The target is a thioredoxin family protein from an unclassified Nitrosopumilus.

Target sequence: MKIQLITSEGCVGCEKIEKMLDEFRIDYELVDVAKNPRILEKFPVFMAPALIKNDEIVFTGVPKREEFLKKLGIDSNLK

Starting nanobody, numbered sequentially rather than by an antibody scheme: QVQLVESGGSLVQPGGSLRLSCAASGRTISTLLVGWFRQAPGKEREFVAAIGSGGGSTNYADSAKGRFTLSRDNTKNTVYLQMNSLKPDDTAVYYCAALDYYDDGGRTRVYVYWGQGTQVTVSS

Predicted starting complex, target first:
């Protein structure tokens, strides 16, 4: 399972998503738009945070915990 | 510096179709990330769909998937939102937005440009 979190400078919502990913022990890569703006060519999003699972945008912004789990299809056996 | 003009909003019956247009001037639309948002009275503006600057890549809100399709015509400097199977819940002012970014000596600058909106009304 490949997880990328699109972030930007000063993104308060990004911290919330990072905490949830850490809580469920999900490995992820941070992709800062300022350092890698070409990510937006592949994943067209207008806001941070944005979560990419296996090269697919699954949500933008900060979902509620239950929606976070549903959108990720979180299986604790995946790495 | 970038001007966006939406058009195509109209009154339609449930189940109908509309094609919205977002014409850009001041910049080549293929160099921009372009998206559609909508706002119904008394509700927050919500994301509908976006198409990436590199072309081809799209992102649709759950409410739009399977019913709405983005396309781009670079010769007309225009992005289209084809809306099918319209429902009363789709009634809103639809806004086109463009996001541009570039490096400024080590820091990316980001600009967001908005159009004026076009009214879509789906009568029950």
């Amino acid at each position: 399972m490949k997880i990328q979190l699109i972030t930007s400078e000063g993104c308060v919502g990004c911290e919330k998503i990072e905490k949830m990913l850490d809580e469920f022990r999900i490995d992820y890569e941070l992709v800062d738009v300022a350092k890698n703006p070409r990510i937006l060519e592949k994943f067209p999003v207008f806001m941070a945070p944005a979560l990419i699972k296996n090269d697919e945008i699954v949500f933008t912004g900060v979902p509620k915990r239950e929606e976070f789990l549903k959108k990720l299809g979180i299986d604790s056996n995946l790495k | 510096q970038v001007q966006l003009v939406e058009s195509g909003g109209s009154l339609v019956q449930p189940g109908g179709s509309l094609r919205l247009s977002c014409a850009a001037s001041g910049r080549t639309i293929s160099t921009l990330l372009v998206g559609w948002f909508r706002q119904a009275p008394g509700k927050e503006r919500e994301f509908v769909a976006a198409i990436g600057s590199g072309g081809g890549s799209t992102n649709y809100a759950d409410s739009a998937k399977g019913r709405f399709t983005l396309s781009r015509d670079n010769t007309k400097n225009t992005v289209y939102l084809q809306m099918n199977s319209l429902k009363p819940d789709d009634t809103a002012v639809y806004y086109c937005a463009a996001l541009d970014y570039y490096d400024d000596g080590g820091r990316t600058r980001v600009y967001v440009y908005w159009g004026q909106g076009t009214q879509v009304t789906v009568s029950s």

All structures and changes in binding described here are predictions, not measurements.

Round 1 puts L33V, Y101F and Y111R into the nanobody, and predicted binding is stronger. In CDR1, V33 keeps leucine's contacts with target P44 and F46 and adds E41. In CDR3, Y101 lay against target P37 and L40, whereas F101 meets P37, R38 and E41; residue 111 makes no lasting contact in either form. The CDR2 backbone gains hydrogen bonds from S53 and S57 to the backbone of target E41 and K42, while binder T108 lets go of target A34. The credit cannot be divided, and all three mutations carry forward.

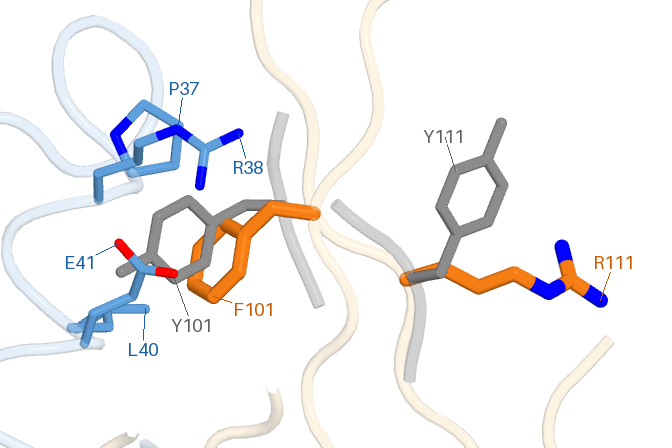
Y101F and Y111R, with the old binder laid onto the new pose: old side chains gray, new ones orange, and target P37, R38, L40 and E41 blue. In every panel, a dashed line is a polar contact in that particular model; the text follows the consensus of the predictions, so the two can differ.

Round 2 adds S53W, N59R and L99W, and the predicted effect is strongly negative. Beforehand, S53 sits against target E41, N59 against P44 and I57, and L99 against L40 and F46. The variant cannot be placed reliably. Crowding by the larger side chains is plausible, though none can be singled out, and the set is dropped.

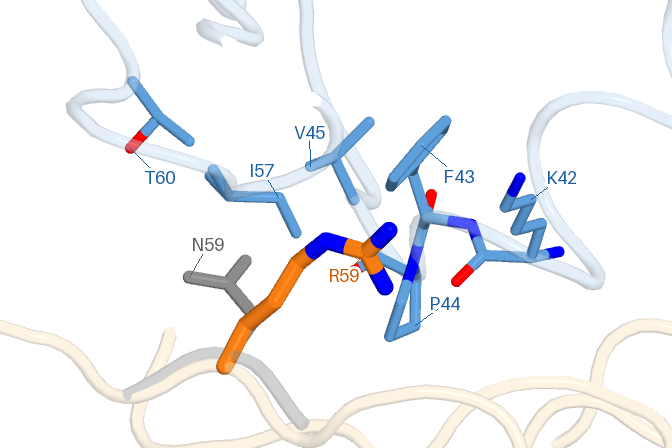
N59R laid onto the earlier pose, near target P44, I57 and T60.

With S53K, A97Y and L99V in round 3, the nanobody is less likely to bind, by the model, and these are dropped too. Binder A97 grazes target F46 and L99 rests against it, so reshaping both may spoil the seat for that ring. There is no trustworthy pose to check, and S53K could also contribute.

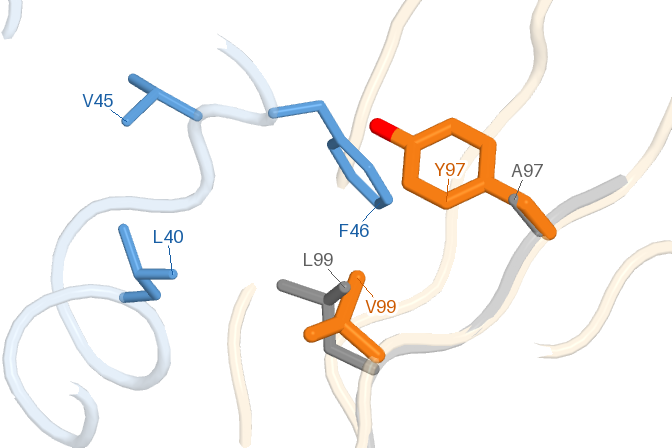
L99V and A97Y laid onto the earlier pose, with target L40, V45 and F46.

Round 4 makes G54S in CDR2, and the predicted effect is positive. Neither glycine nor serine touches the target consistently, so the contacts do not explain the gain. S54 joins the best design so far.

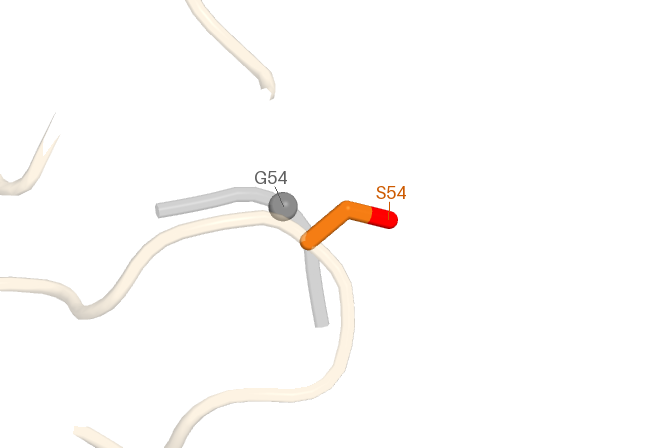
G54S, with no target residue near enough to draw.

N59F, in round 5, gives stronger predicted binding and is kept. The asparagine hydrogen-bonded to the backbone of target P44 and leaned on P44 and I57. The phenylalanine instead lies across the target's strand residues I57, F59 and T60. Covering this largely nonpolar patch seems to be worth more than the lost hydrogen bond.

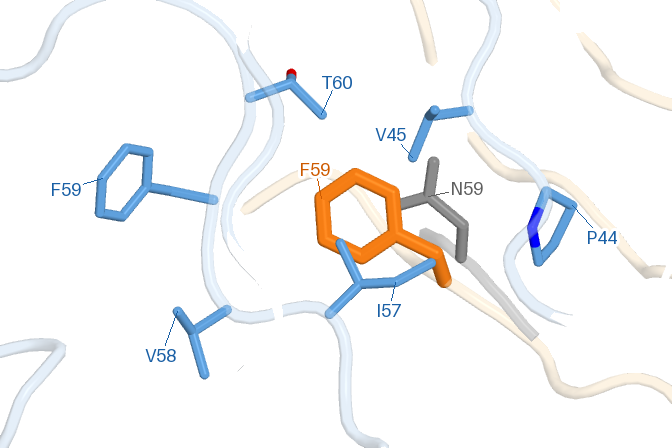
N59F beside target P44, I57, F59 and T60.

Round 6 changes the same binder position with F59D, and predicted binding is much weaker. No dependable pose replaces the ring's contacts with target I57, F59 and T60. A short carboxylate would cover little of that surface and be costly to strip of water, which probably explains the loss. The phenylalanine stays.

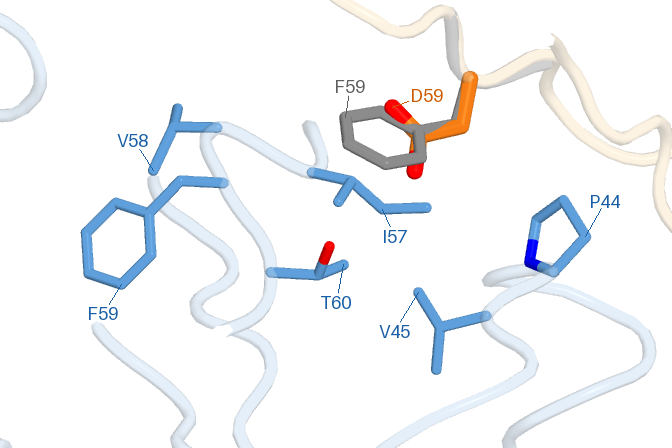
F59D laid onto the earlier pose, facing target I57, F59 and T60.

In round 7, V33A makes the nanobody much less likely to bind, by the model. Valine fits against target E41, P44 and F46, but alanine only brushes L40, P44 and F46. Binder A97 gains contact with target F46, while binder S53 loses its packing against E41. Alanine appears to leave the site underfilled, and valine is retained.

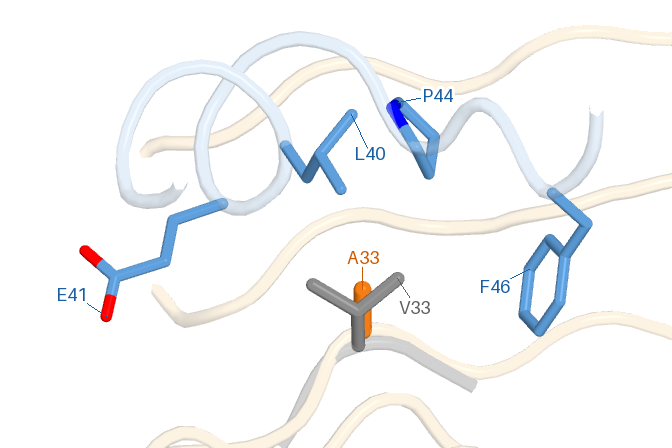
V33A among target L40, E41, P44 and F46.

Round 8 tries V33D, with a large negative predicted effect, and it is discarded. The model finds no convincing arrangement of the complex. In valine's place, aspartate would put a charge against the target's nonpolar P44 and F46 and near its acidic E41, both presumably unfavorable.

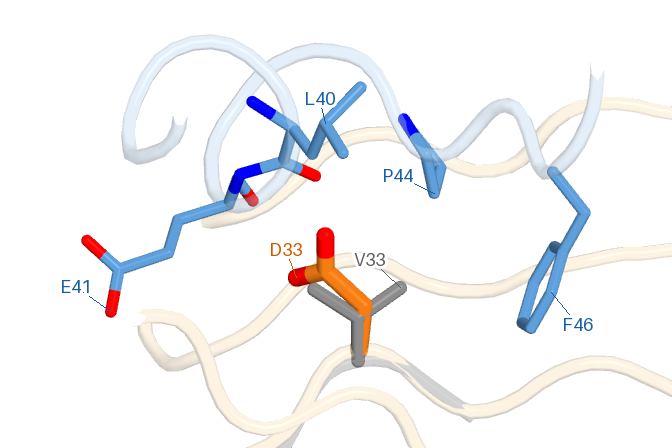
V33D laid onto the earlier pose, among target L40, E41, P44 and F46.

Round 9 brings S57P, and predicted binding is far weaker, so serine remains. Binder S57 hydrogen-bonds to the backbone of target K42, in part through its own main chain. Proline has no amide hydrogen and restricts the backbone, so it may break this pairing, although the variant's pose is too uncertain to show that.

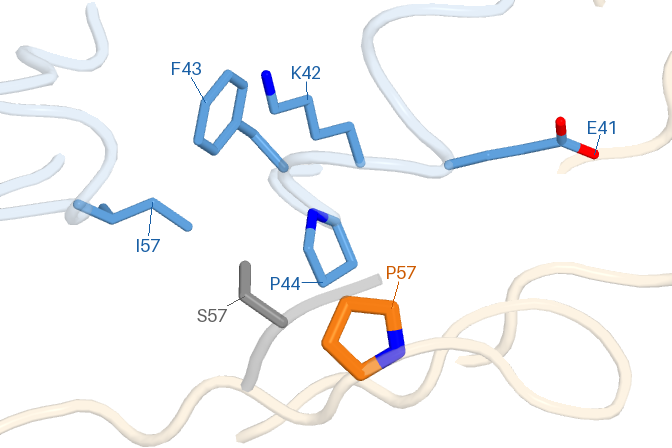
S57P alongside target E41, K42, F43 and P44.

For F101S, in round 10, the predicted effect is strongly negative. In the best design so far, F101 spreads over target P37, R38, L40 and E41, where a ring can use both the nonpolar residues and the aliphatic stems of the charged ones. Serine is probably too small and polar to substitute. It yields no reliable pose and is not kept.

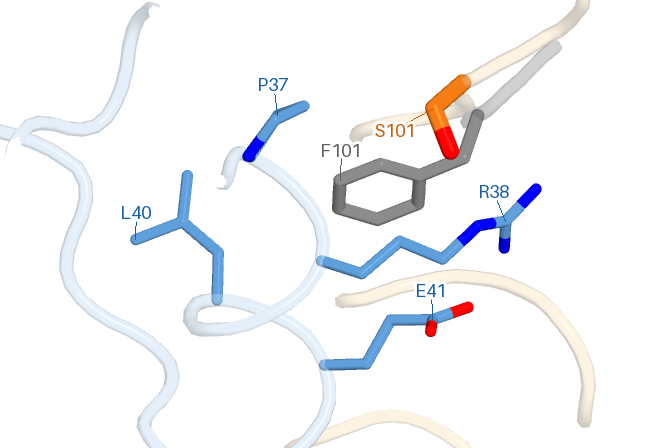
F101S laid onto the earlier pose, against target P37, R38, L40 and E41.

Round 11 restores the starting residue with F101Y, and by the model the nanobody is much less likely to bind. The ring's seat on the target helix gives way to an uncertain pose. Tyrosine did contact target P37 and L40 in the starting design, so perhaps its hydroxyl is hard to accommodate in the interface as it has since settled. F101 stays.

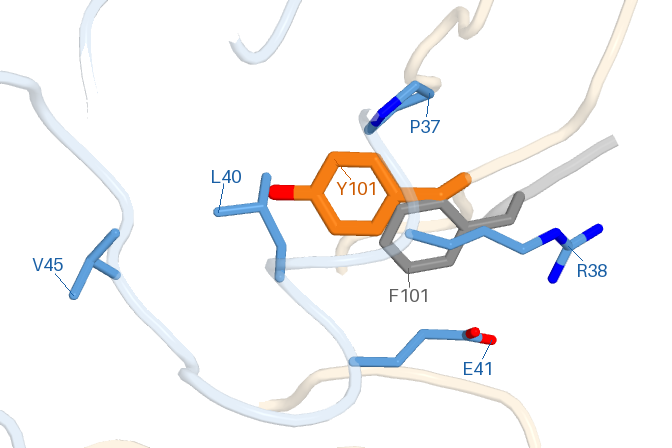
F101Y laid onto the earlier pose, with target P37, R38, L40, E41 and V45.

F59Y in round 12 leaves predicted binding about the same. The tyrosine preserves the packing against target I57, F59 and T60 and adds a hydrogen bond to the T60 backbone. That bond may only repay the cost of displacing water, with the ring doing the useful work. The best design so far keeps phenylalanine.

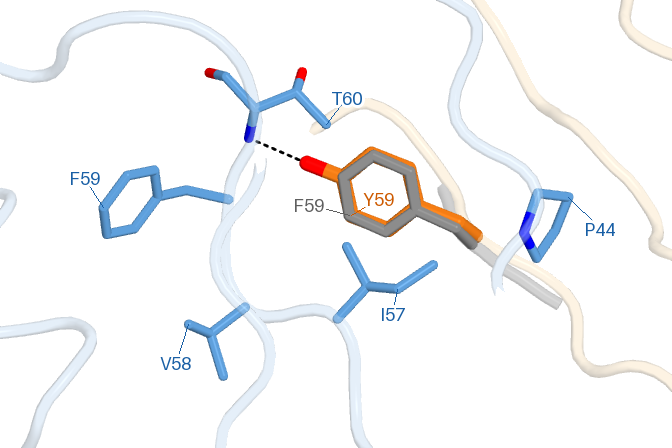
F59Y beside target I57, F59 and T60.

Round 13 makes V33I, and predicted binding is much weaker. Isoleucine holds valine's contacts with target E41, P44 and F46 and also reaches L40. However, binder S53 and S57 lose their main-chain hydrogen bonds to target E41 and K42, and S53 no longer packs there. The extra bulk may prop CDR2 away from the target, which would fit the absence of those bonds with the original leucine. Valine stays.

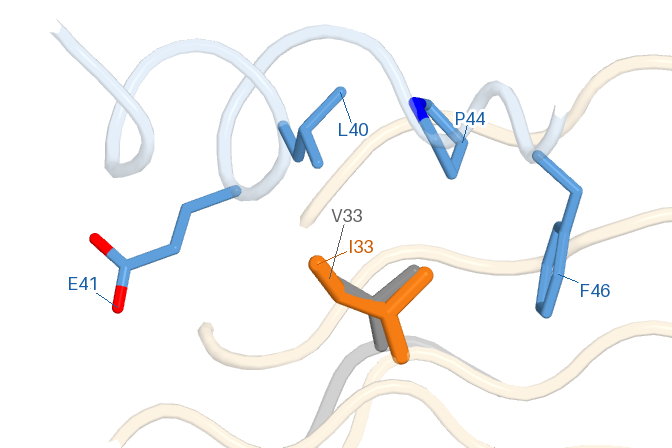
V33I among target L40, E41, P44 and F46.

With V112E in round 14, the nanobody is more likely to bind, by the model, and the mutation carries forward. This CDR3 valine had no stable contact, and the glutamate only skims target F46, while binder A97 now settles against that ring. A small adjustment of CDR3 is possible, but no new salt bridge to the target accounts for the gain.

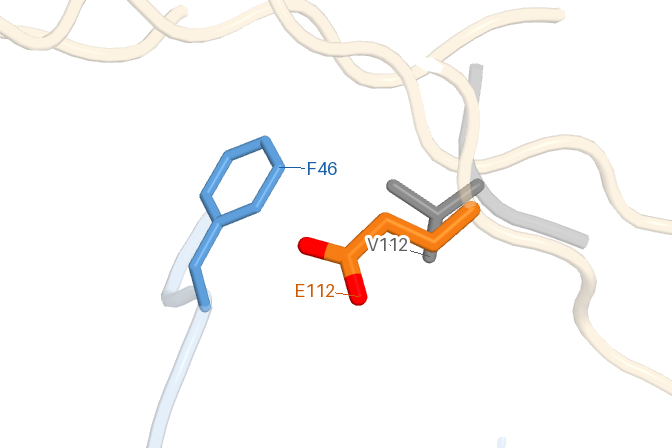
V112E near target F46.

Round 15 introduces G52M, and the predicted effect is strongly negative. Binder G52 lies just within reach of target E41 and P44, next to where the two backbones pair. There may be no room for a methionine, though the variant gives no firm pose to confirm it. Glycine is retained.

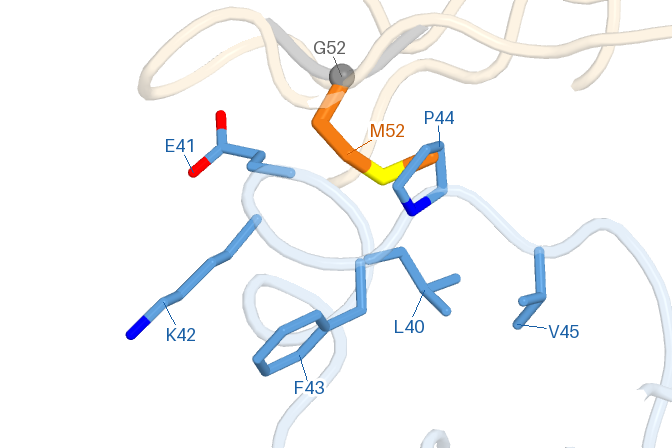
G52M laid onto the earlier pose, with target L40 through V45.

After S57V in round 16, predicted binding is essentially unchanged. Valine keeps the main-chain bond to target K42, loses serine's additional hydrogen bond there, and gains packing against target F43. Taken with the proline result, this suggests that the backbone matters more here than the hydroxyl. The mutation is not adopted.

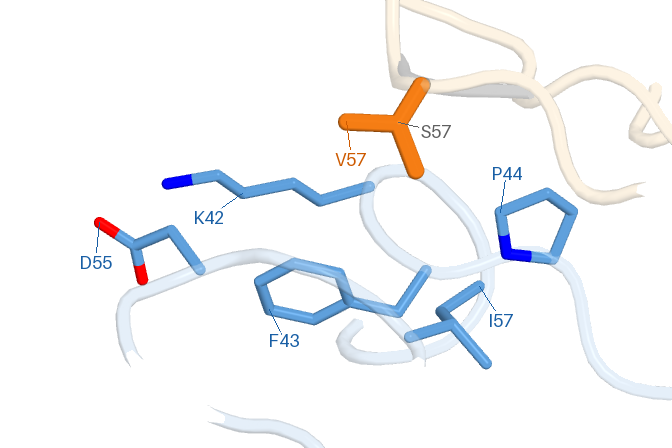
S57V alongside target K42, F43 and P44.

Round 17 combines S57L, A98V and F101R, and the nanobody is far less likely to bind, by the model. Previously S57 bonded to target K42, A98 lightly touched F46, and F101 covered the helix around P37; now no pose is credible. Losing the ring is a reasonable suspect given F101S, but this round does not isolate it. None of the three is kept.

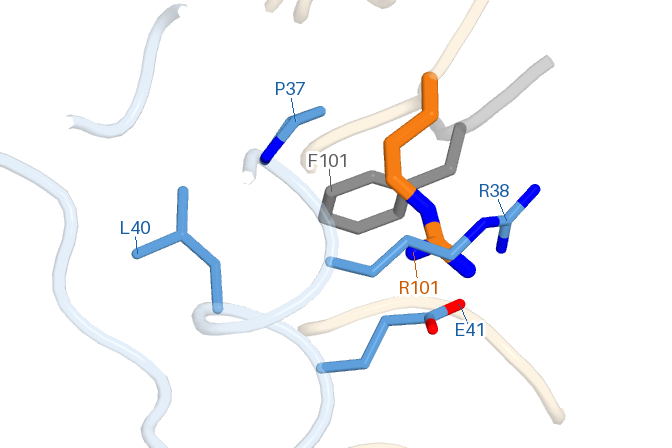
F101R laid onto the earlier pose, against target P37, R38, L40 and E41.

In round 18, L99F gives much weaker predicted binding and is set aside. Leucine nestles against target L40 and F46, whereas the phenylalanine variant cannot be positioned with confidence. Both are nonpolar, so the likely trouble is the size and flat shape of the ring.

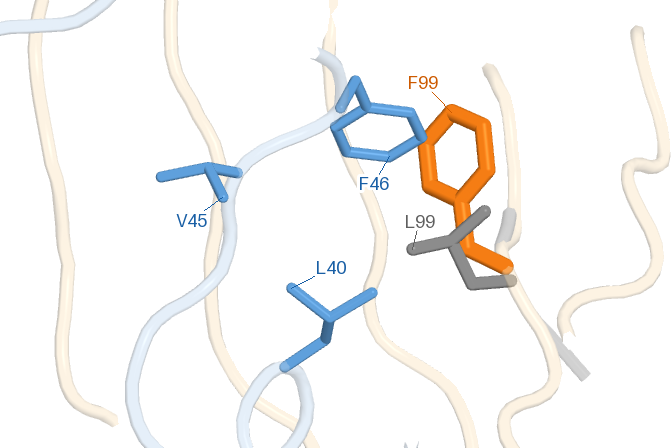
L99F laid onto the earlier pose, with target L40, V45 and F46.

The best design overall is the one from round 14, carrying L33V, G54S, N59F, Y101F, Y111R and V112E. Its predicted binding is far stronger than that of the start, and its interface is modelled with moderate confidence.

Final sequence: QVQLVESGGSLVQPGGSLRLSCAASGRTISTLVVGWFRQAPGKEREFVAAIGSSGGSTFYADSAKGRFTLSRDNTKNTVYLQMNSLKPDDTAVYYCAALDFYDDGGRTRVREYWGQGTQVTVSS

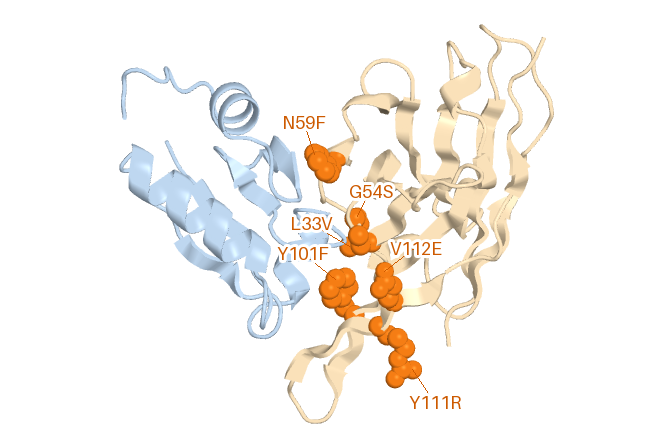
The final complex, with the target pale blue, the nanobody pale orange and the side chains that differ from the start as orange spheres.

Against this target, the predictions favor a closely fitted nonpolar seat for its F46 and neighboring L40 and P44, built from binder V33, F37, A50, A97 and L99. Size matters as well as chemistry: valine is preferred at 33 over alanine, isoleucine or aspartate, and leucine at 99 over phenylalanine. They also favor aromatic rings flanking that seat, with phenylalanine at binder 101 on the target helix from P37 to E41, and phenylalanine or tyrosine at binder 59 on target I57, F59 and T60.

In CDR2, the predictions favor keeping the backbone of 53 and 57 paired with target E41 and K42, with glycine at 52 and serine or valine at 57. Binder S54 and E112 help in the model despite little or no direct contact. The changes to avoid are aspartate on the nonpolar patches, serine or tyrosine at 101, proline at 57, and added bulk at 33, 52 or 99.